Scientist: What is the target?

Colleague: It is a NIPSNAP domain-containing protein from a bony vertebrate, possibly just one domain of it. The binder, an antibody Fv, sits against a patch of helices and adjoining loops.

Scientist: Here is the target sequence: MFSVPGVYELVTYMFKPGGPAVWGQAFKAAISTHVHNGYANLVGIFNTEYGLINQVHVLWWNENADSRAAGRHVAHEDARVVAAVRESVRFLDSQRNALLIPAPFSPLK

And here is the starting Fv: VH: EVQLVESGGGLIQPGGSLRLSCAASGFTISKYLMSWVRQAPGKGLEWVSVILRNGKTHYADSVKGRFTISRDNSKNTLYLQMSSLRAEDTAVYYCARDYSAGFDYWGQGTMVTVSS VL: DIQMTQSPFTLSASVGDRVTITCRASQSILNLLNWYQQKPGKAPKLLIYAANKLQSGVPSRFSGSESGTDFTLTISSLQPEDFATYYCQQTYDYPYTFGQGTKVEIK

Predicted complex (target, then binder):
């Protein structure tokens, strides 16, 4: 549980055609590597039901923008993360990141 | 200069408890993954436990429920609380720093002997 | 758990020889394989990480390679100080596991 409001990062992945049967294992491994080695706080993973197929949204939480930056730098130097990302990136067409701040009336703080 | 120094080993009866310490200098332990690795006399290496940067932990099945890894960041010290000790826990215990999936610095080790 | 099988268990060689030690993983571990050297009464020393990356301060006669689930440590020209036991370690998944070790003896 987060004791103070933080910032969120929404990462939108556009994967090559084939659906989760093709890229899902590699994608799950990359996410799991970040979480299991303590580099990131996962909020949720969301498949796109309508619209662009093979699109997945991942929501991360960070205490602030600086701790997000520090966590990414350390993770990108870790061979476990590099290996997992390398396996998944070959299925990836594009990636979009957005840094988000909760609105004052949001139930998610 | 990075250094790791283990202490707290000794002779203990089966079922007993012991706490190992690993004093670190030359780096901040909370910024790295830190592991314990053990080696029984004349045998190979066995990974025991890790504490992650965010404080979460993992354990080898052989020690789950009996050993607890922890750290005190103000003292820059890693701990291994061992309980319900068995003869097969007899080993030299090393602490090691995990950087980029390599254990790049190790302490000298501390001997734990579990004997009736 | 991922099993790491080293071979040979013991190897005798002369100074100047090319020495090869093999480690096989029981499943894919990508390139997440380390090699350590340990001399009697001492802590292990990291030689190679990520299958083929040489740790700082390690002589260039040491190298690592991979093919599928088979990993190889090579010493291109064995030196007297290379008498030791060598261990592989996977860091792909918890629990991390080591190979049984290979003792290299100088003739």
């Amino acid at each position: 549980m987060f004791s103070v409001p933080g910032v969120y990062e929404l990462v939108t992945y556009m994967f090559k055609p084939g659906g989760p049967a093709v890229w899902g294992q590699a994608f799950k491994a990359a996410i799991s590597t970040h979480v299991h080695n303590g580099y990131a706080n996962l909020v949720g993973i969301f498949n796109t039901e309508y619209g662009l197929i093979n699109q997945v949204h991942v929501l991360w939480w960070n205490e602030n923008a600086d701790s997000r930056a520090a966590g990414r730098h350390v993770a990108h130097e870790d061979a476990r993360v590099v290996a997992a990302v390398r396996e998944s990136v070959r299925f990836l067409d594009s990636q979009r990141n957005a840094l988000l701040i909760p609105a004052p009336f949001s139930p998610l703080k | 200069e990075v250094q790791l120094v283990e202490s707290g080993g000794g002779l203990i009866q089966p079922g007993g408890s012991l706490r190992l310490s690993c004093a670190a200098s030359g780096f901040t332990i909370s910024k790295y993954l830190m592991s314990w690795v053990r080696q029984a006399p004349g045998k190979g290496l066995e990974w025991v436990s890790v504490i992650l940067r965010n404080g979460k932990t993992h354990y080898a099945d052989s020690v789950k429920g009996r050993f607890t890894i922890s750290r005190d960041n103000s003292k820059n010290t890693l701990y291994l609380q061992m309980s319900s000790l068995r003869a097969e826990d007899t080993a030299v215990y090393y602490c090691a720093r995990d950087y980029s999936a390599g254990f790049d610095y190790w302490g000298q080790g501390t001997m734990v002997t579990v004997s009736s | 758990d991922i099993q790491m099988t080293q071979s040979p268990f013991t190897l005798s060689a002369s100074v100047g020889d090319r020495v090869t030690i093999t480690c096989r993983a029981s499943q894919s571990i990508l390139n997440l394989l380390n090699w350590y050297q340990q001399k009697p009464g001492k802590a292990p020393k990291l030689l190679i990480y990520a299958a083929n990356k040489l740790q700082s301060g390690v002589p260039s006669r040491f190298s690592g390679s991979e093919s599928g689930t088979d990993f190889t440590l090579t010493i291109s020209s064995l030196q007297p100080e290379d008498f030791a036991t060598y261990y592989c370690q996977q860091t792909y998944d918890y629990p991390y596991t080591f190979g049984q070790g290979t003792k290299v003896e100088i003739k």

How should I read the results?

Colleague: Every structure and binding outcome here is computed, and none is measured. Numbering runs sequentially along each chain, with no antibody scheme. On the target, the site includes the stretch from V35 to Y39 and another from V74 to E87. Each mutant is compared with the reference, meaning the best design so far.

Scientist: Take heavy-chain A101Y, in CDR-H3. The alanine rests against target R80. What does tyrosine do?

Colleague: That mutant scores far below the reference, and the model cannot place it on the target with confidence. The space beside R80 may fit a methyl group but not an aromatic ring.

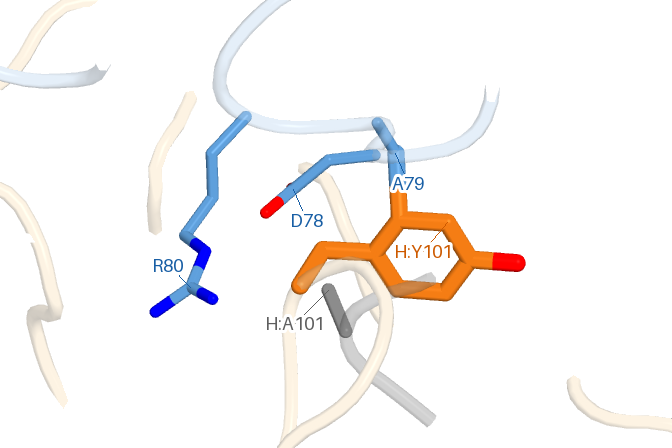
Heavy-chain A101Y near target D78, A79 and R80, with the old side chain gray, the new one orange and target residues blue. Each close-up shows one of several predicted models, with close polar atoms joined by dashes; a bond that most other predictions lack is treated as absent in the text.

Scientist: In the same loop, heavy-chain Y99 hydrogen-bonds to target E77. What about Y99H?

Colleague: It scores about level, so tyrosine stays. Histidine keeps no consistent contact with the target, which suggests that the bond to E77 contributes little.

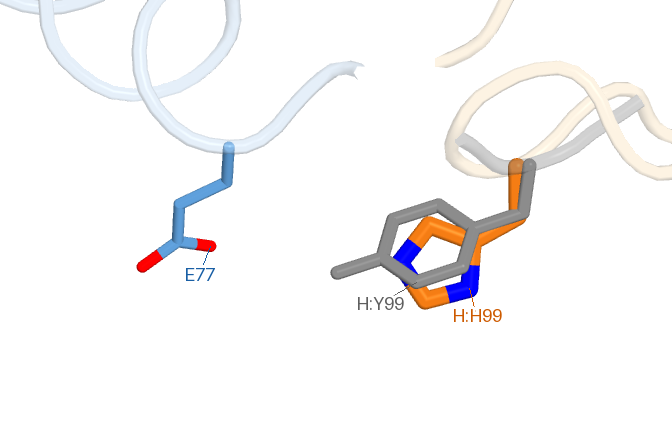
Heavy-chain Y99H with target E77.

Scientist: Light-chain L30, in CDR-L1, lies against target A83 and E87. How does L30I fare?

Colleague: It scores below the reference. Isoleucine still touches A83 but loses E87. It branches closer to the backbone than leucine does, and that shape probably covers less of this helix face.

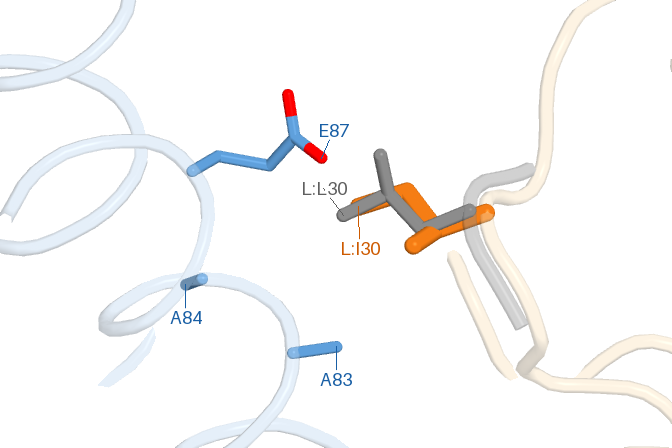
Light-chain L30I beside target A83, A84 and E87.

Scientist: Heavy-chain D98, in CDR-H3, forms a salt bridge with target R80. What happens with D98E?

Colleague: The mutant falls far below the reference, with no dependable binding arrangement. The charge is unchanged, so the likely trouble is the extra methylene, which alters where the carboxylate can sit.

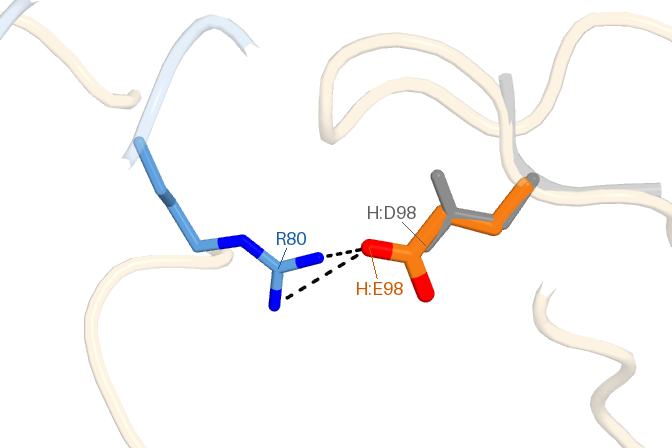
Heavy-chain D98E with target R80.

Scientist: In CDR-H2, heavy-chain N54 sits against target G38. And N54I?

Colleague: That scores below the reference, and its position on the target is uncertain. Glycine leaves mostly backbone exposed, which may suit a polar amide better than a branched hydrocarbon. Isoleucine could also strain the antibody's loop.

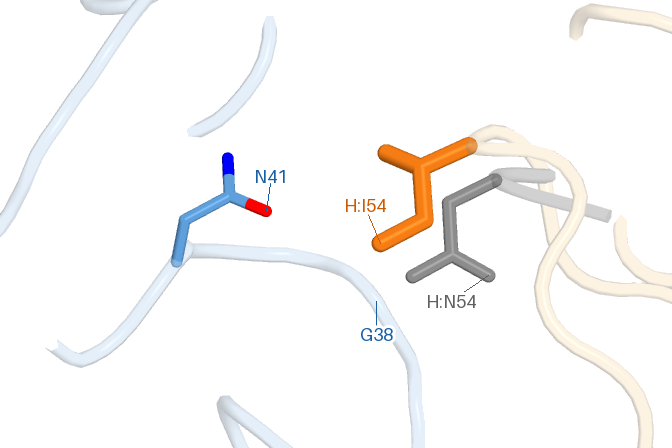
Heavy-chain N54I near target G38 and N41.

Scientist: Its neighbor, heavy-chain R53, contacts target Y39 and V74. What is the result for R53S?

Colleague: Serine scores below arginine. It only grazes G38, and the contacts with Y39 and V74 disappear. Arginine's long side chain presumably reaches nonpolar surface that serine cannot.

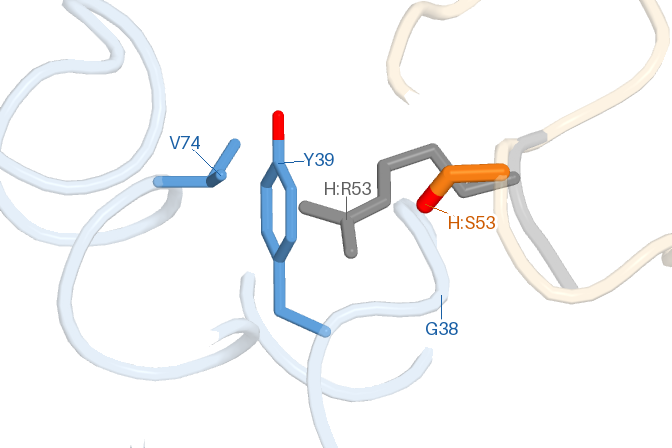
Heavy-chain R53S with target G38, Y39 and V74.

Scientist: Heavy-chain S100, in CDR-H3, hydrogen-bonds to the backbone of target E77 and A79. How about S100N?

Colleague: There is no clear difference, and serine is retained. Asparagine keeps the bond to A79 but not the one to E77. Either small polar residue seems adequate here.

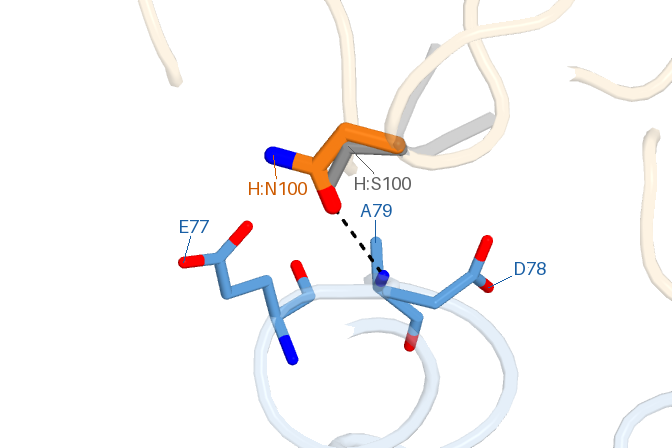
Heavy-chain S100N beside target E77, D78 and A79.

Scientist: Heavy-chain L33, in CDR-H1, just brushes target N37, Y39 and R80. What comes of L33F?

Colleague: This mutant scores above the reference and replaces it. Phenylalanine makes fuller contact with those same residues, and heavy-chain N54 gains a hydrogen bond to the backbone of target G38. The flat ring likely fills space that leucine leaves open between the two stretches of the site.

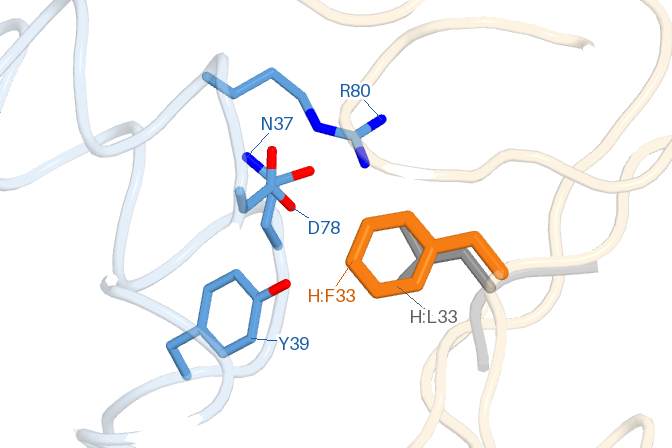
Heavy-chain L33F among target N37, Y39, D78 and R80.

Scientist: With F33 in place, heavy-chain L52 in CDR-H2 touches target N37. Where does L52V land?

Colleague: It lands above the reference, so V52 is carried forward along with F33. Valine touches N37 just as leucine does, and the contacts don't explain the gain. A smaller residue might let the nearby side chains settle more easily.

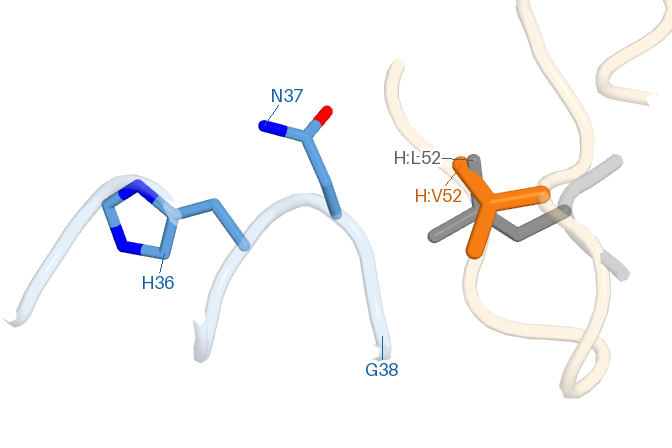
Heavy-chain L52V near target H36, N37 and G38.

Scientist: Light-chain Y94, in CDR-L3, leans on target H36 and hydrogen-bonds to N37. What does Y94N give?

Colleague: The swap scores below the reference. Asparagine hydrogen-bonds to H36, but both the ring contact and the bond to N37 are gone. The new bond apparently cannot make up for tyrosine's surface and reach.

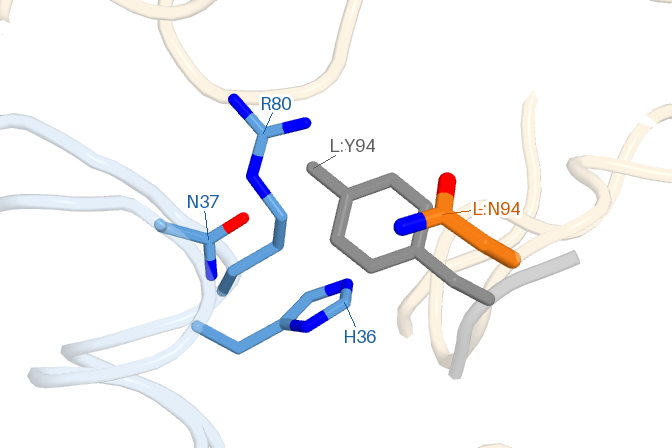
Light-chain Y94N with target H36, N37 and R80.

Scientist: Back at light-chain L30, still against target A83 and E87, what about L30F?

Colleague: It scores about the same, and leucine stays. Phenylalanine keeps A83 and E87 and adds A29 and A84, without a clear predicted benefit. Taken with isoleucine, this suggests that reaching E87 matters more than covering extra surface.

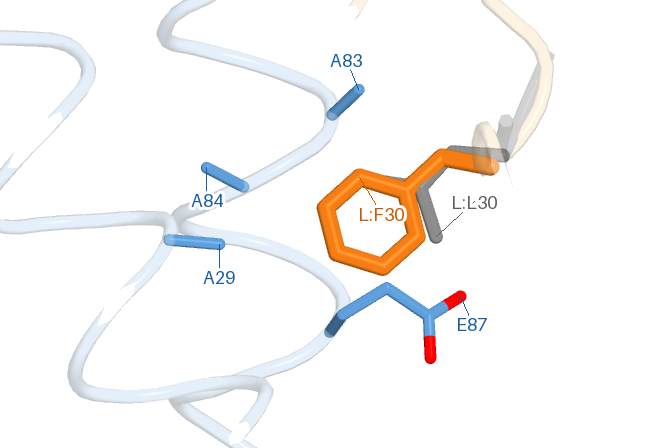
Light-chain L30F against target A29, A83, A84 and E87.

Scientist: Heavy-chain F33 contacts target N37, Y39 and R80. What if F33L restores leucine, now alongside V52?

Colleague: That mutant scores below the reference. Leucine keeps only N37. Heavy-chain N54 and K56 lose their hydrogen bonds to the backbone of target G38 and V35, respectively, although V52 now touches G38 and K56 rests against V35. Phenylalanine is thus favored with either residue at heavy-chain 52, perhaps partly because it helps seat CDR-H2.

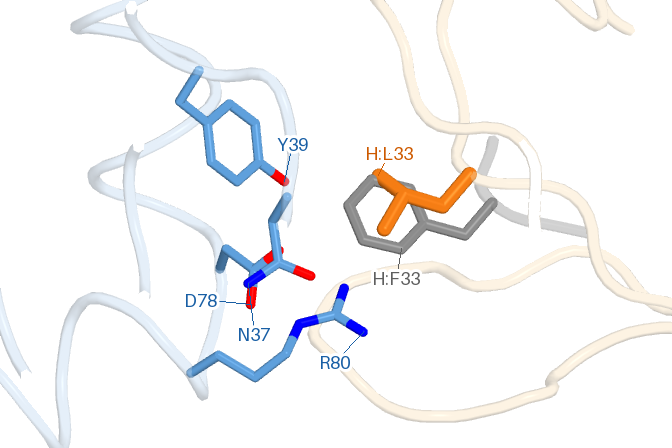
Heavy-chain F33L among target N37, Y39, D78 and R80.

Scientist: Light-chain Y96, in CDR-L3, hydrogen-bonds to target R80. How does Y96P compare?

Colleague: Proline scores below tyrosine and makes no lasting contact with the target. It has no hydroxyl to offer R80, and it restricts the loop's backbone. Either could account for the drop.

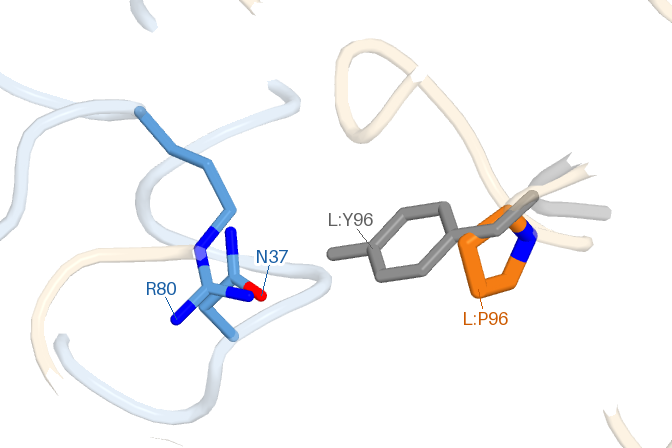
Light-chain Y96P near target N37 and R80.

Scientist: In that loop, light-chain Y92 makes only glancing contact with target A29. And Y92F?

Colleague: The two score roughly alike, so the reference is unchanged. Phenylalanine sits more fully against A29, a reasonable nonpolar pairing, but neither that contact nor the lost hydroxyl appears to matter much.

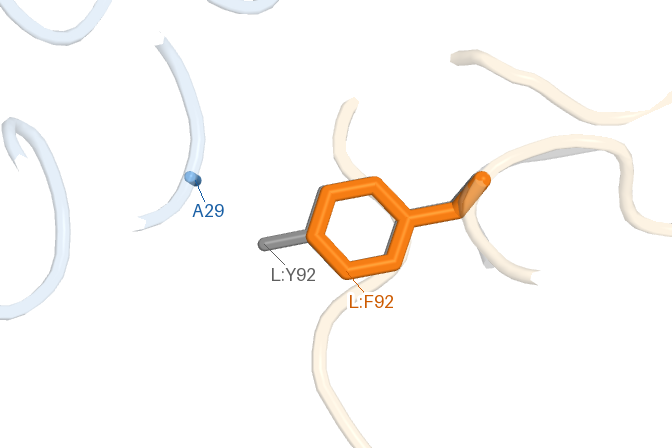
Light-chain Y92F with target A29.

Scientist: Heavy-chain D98 still pairs with target R80. What does D98E do now that F33 and V52 are present?

Colleague: Again it scores far below the reference. This time glutamate does form the salt bridge, and heavy-chain Y99 regains a hydrogen bond to target E77, so the contacts don't explain the loss. With both backgrounds agreeing, I infer that aspartate's shorter length matters, perhaps for the shape of CDR-H3.

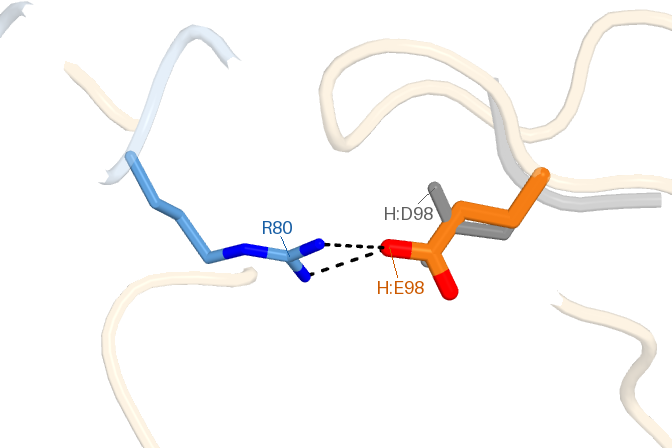
Heavy-chain D98E with target R80, in the design carrying heavy-chain F33 and V52.

Scientist: What about heavy-chain F33R, replacing the ring that meets target N37, Y39 and R80?

Colleague: Arginine scores far below phenylalanine, and no reliable complex emerges. It would bring a positive charge close to R80 and put a flexible chain where a flat ring fits, both plausible costs.

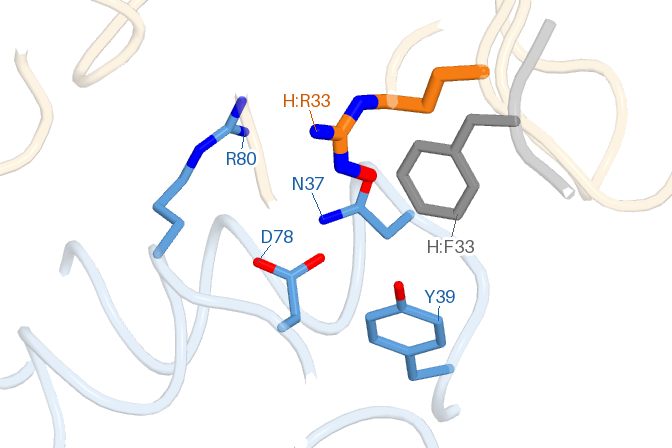
Heavy-chain F33R among target N37, Y39, D78 and R80.

Scientist: Heavy-chain H58, in CDR-H2, lies against target H36 and hydrogen-bonds to its backbone. How does H58Y turn out?

Colleague: It drops far below the reference. Tyrosine keeps both the contact and the backbone bond, so those offer no explanation. Its greater length might shift the surrounding loop, but that is a guess.

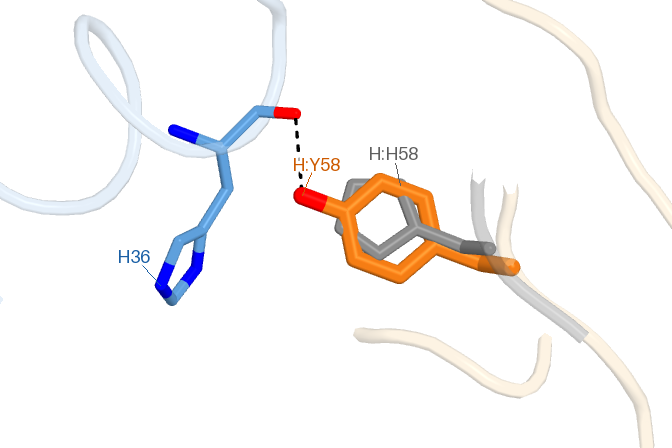
Heavy-chain H58Y with target H36.

Scientist: And heavy-chain F33W, in that spot against target N37, Y39 and R80?

Colleague: Tryptophan scores far below the reference, and the model finds no convincing way to dock it. The fused rings are probably too bulky. Together with leucine and arginine, this points to a space that suits an uncharged ring of phenylalanine's size.

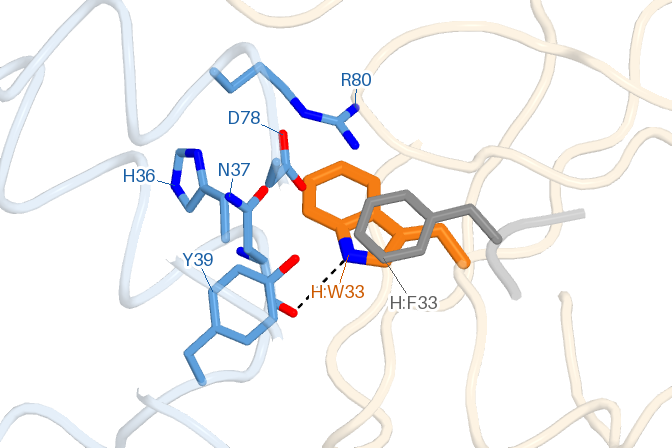
Heavy-chain F33W among target H36, N37, Y39, D78 and R80.

Scientist: Which design comes out best overall?

Colleague: It is the one with heavy-chain L33F and L52V and an unchanged light chain. It scores far above the start, though its predicted interface is only moderately confident, and whether it really binds is unknown.

Its sequence is: VH: EVQLVESGGGLIQPGGSLRLSCAASGFTISKYFMSWVRQAPGKGLEWVSVIVRNGKTHYADSVKGRFTISRDNSKNTLYLQMSSLRAEDTAVYYCARDYSAGFDYWGQGTMVTVSS VL: DIQMTQSPFTLSASVGDRVTITCRASQSILNLLNWYQQKPGKAPKLLIYAANKLQSGVPSRFSGSESGTDFTLTISSLQPEDFATYYCQQTYDYPYTFGQGTKVEIK

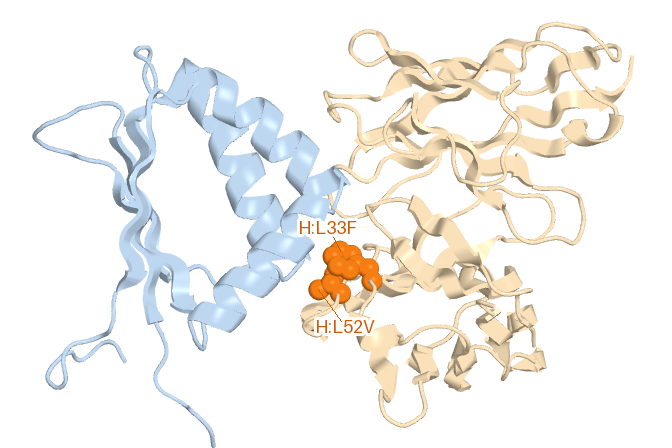
The whole final complex, with the target pale blue, the binder pale orange and the side chains that differ from the start as orange spheres.

Scientist: So what does this target want from a binder?

Colleague: The predictions favor a close fit around target R80: a short acid at heavy-chain D98, a small residue at heavy-chain A101 and a hydrogen-bonding tyrosine at light-chain Y96. Heavy-chain F33 links that region to target N37 and Y39 with a medium-sized ring.

Along target H36 to G38, they favor compact valine at heavy-chain 52, polar asparagine at heavy-chain 54, histidine at heavy-chain 58 and tyrosine at light-chain 94. Heavy-chain R53 supplies the length to reach target V74, while leucine or phenylalanine at light-chain 30 spans A83 and E87. Heavy-chain K56 and light-chain L32 also contact the target, but no swap tests them. Heavy-chain 99 and 100 and light-chain 92 each tolerate the one alternative tried.

The predictions argue against tyrosine at heavy-chain 101, arginine or tryptophan at heavy-chain 33, and swaps that give up reach or polar contacts at heavy-chain 53 and 54 or light-chain 30, 94 and 96. They also disfavor lengthening heavy-chain D98 or H58, even when the modeled contacts survive.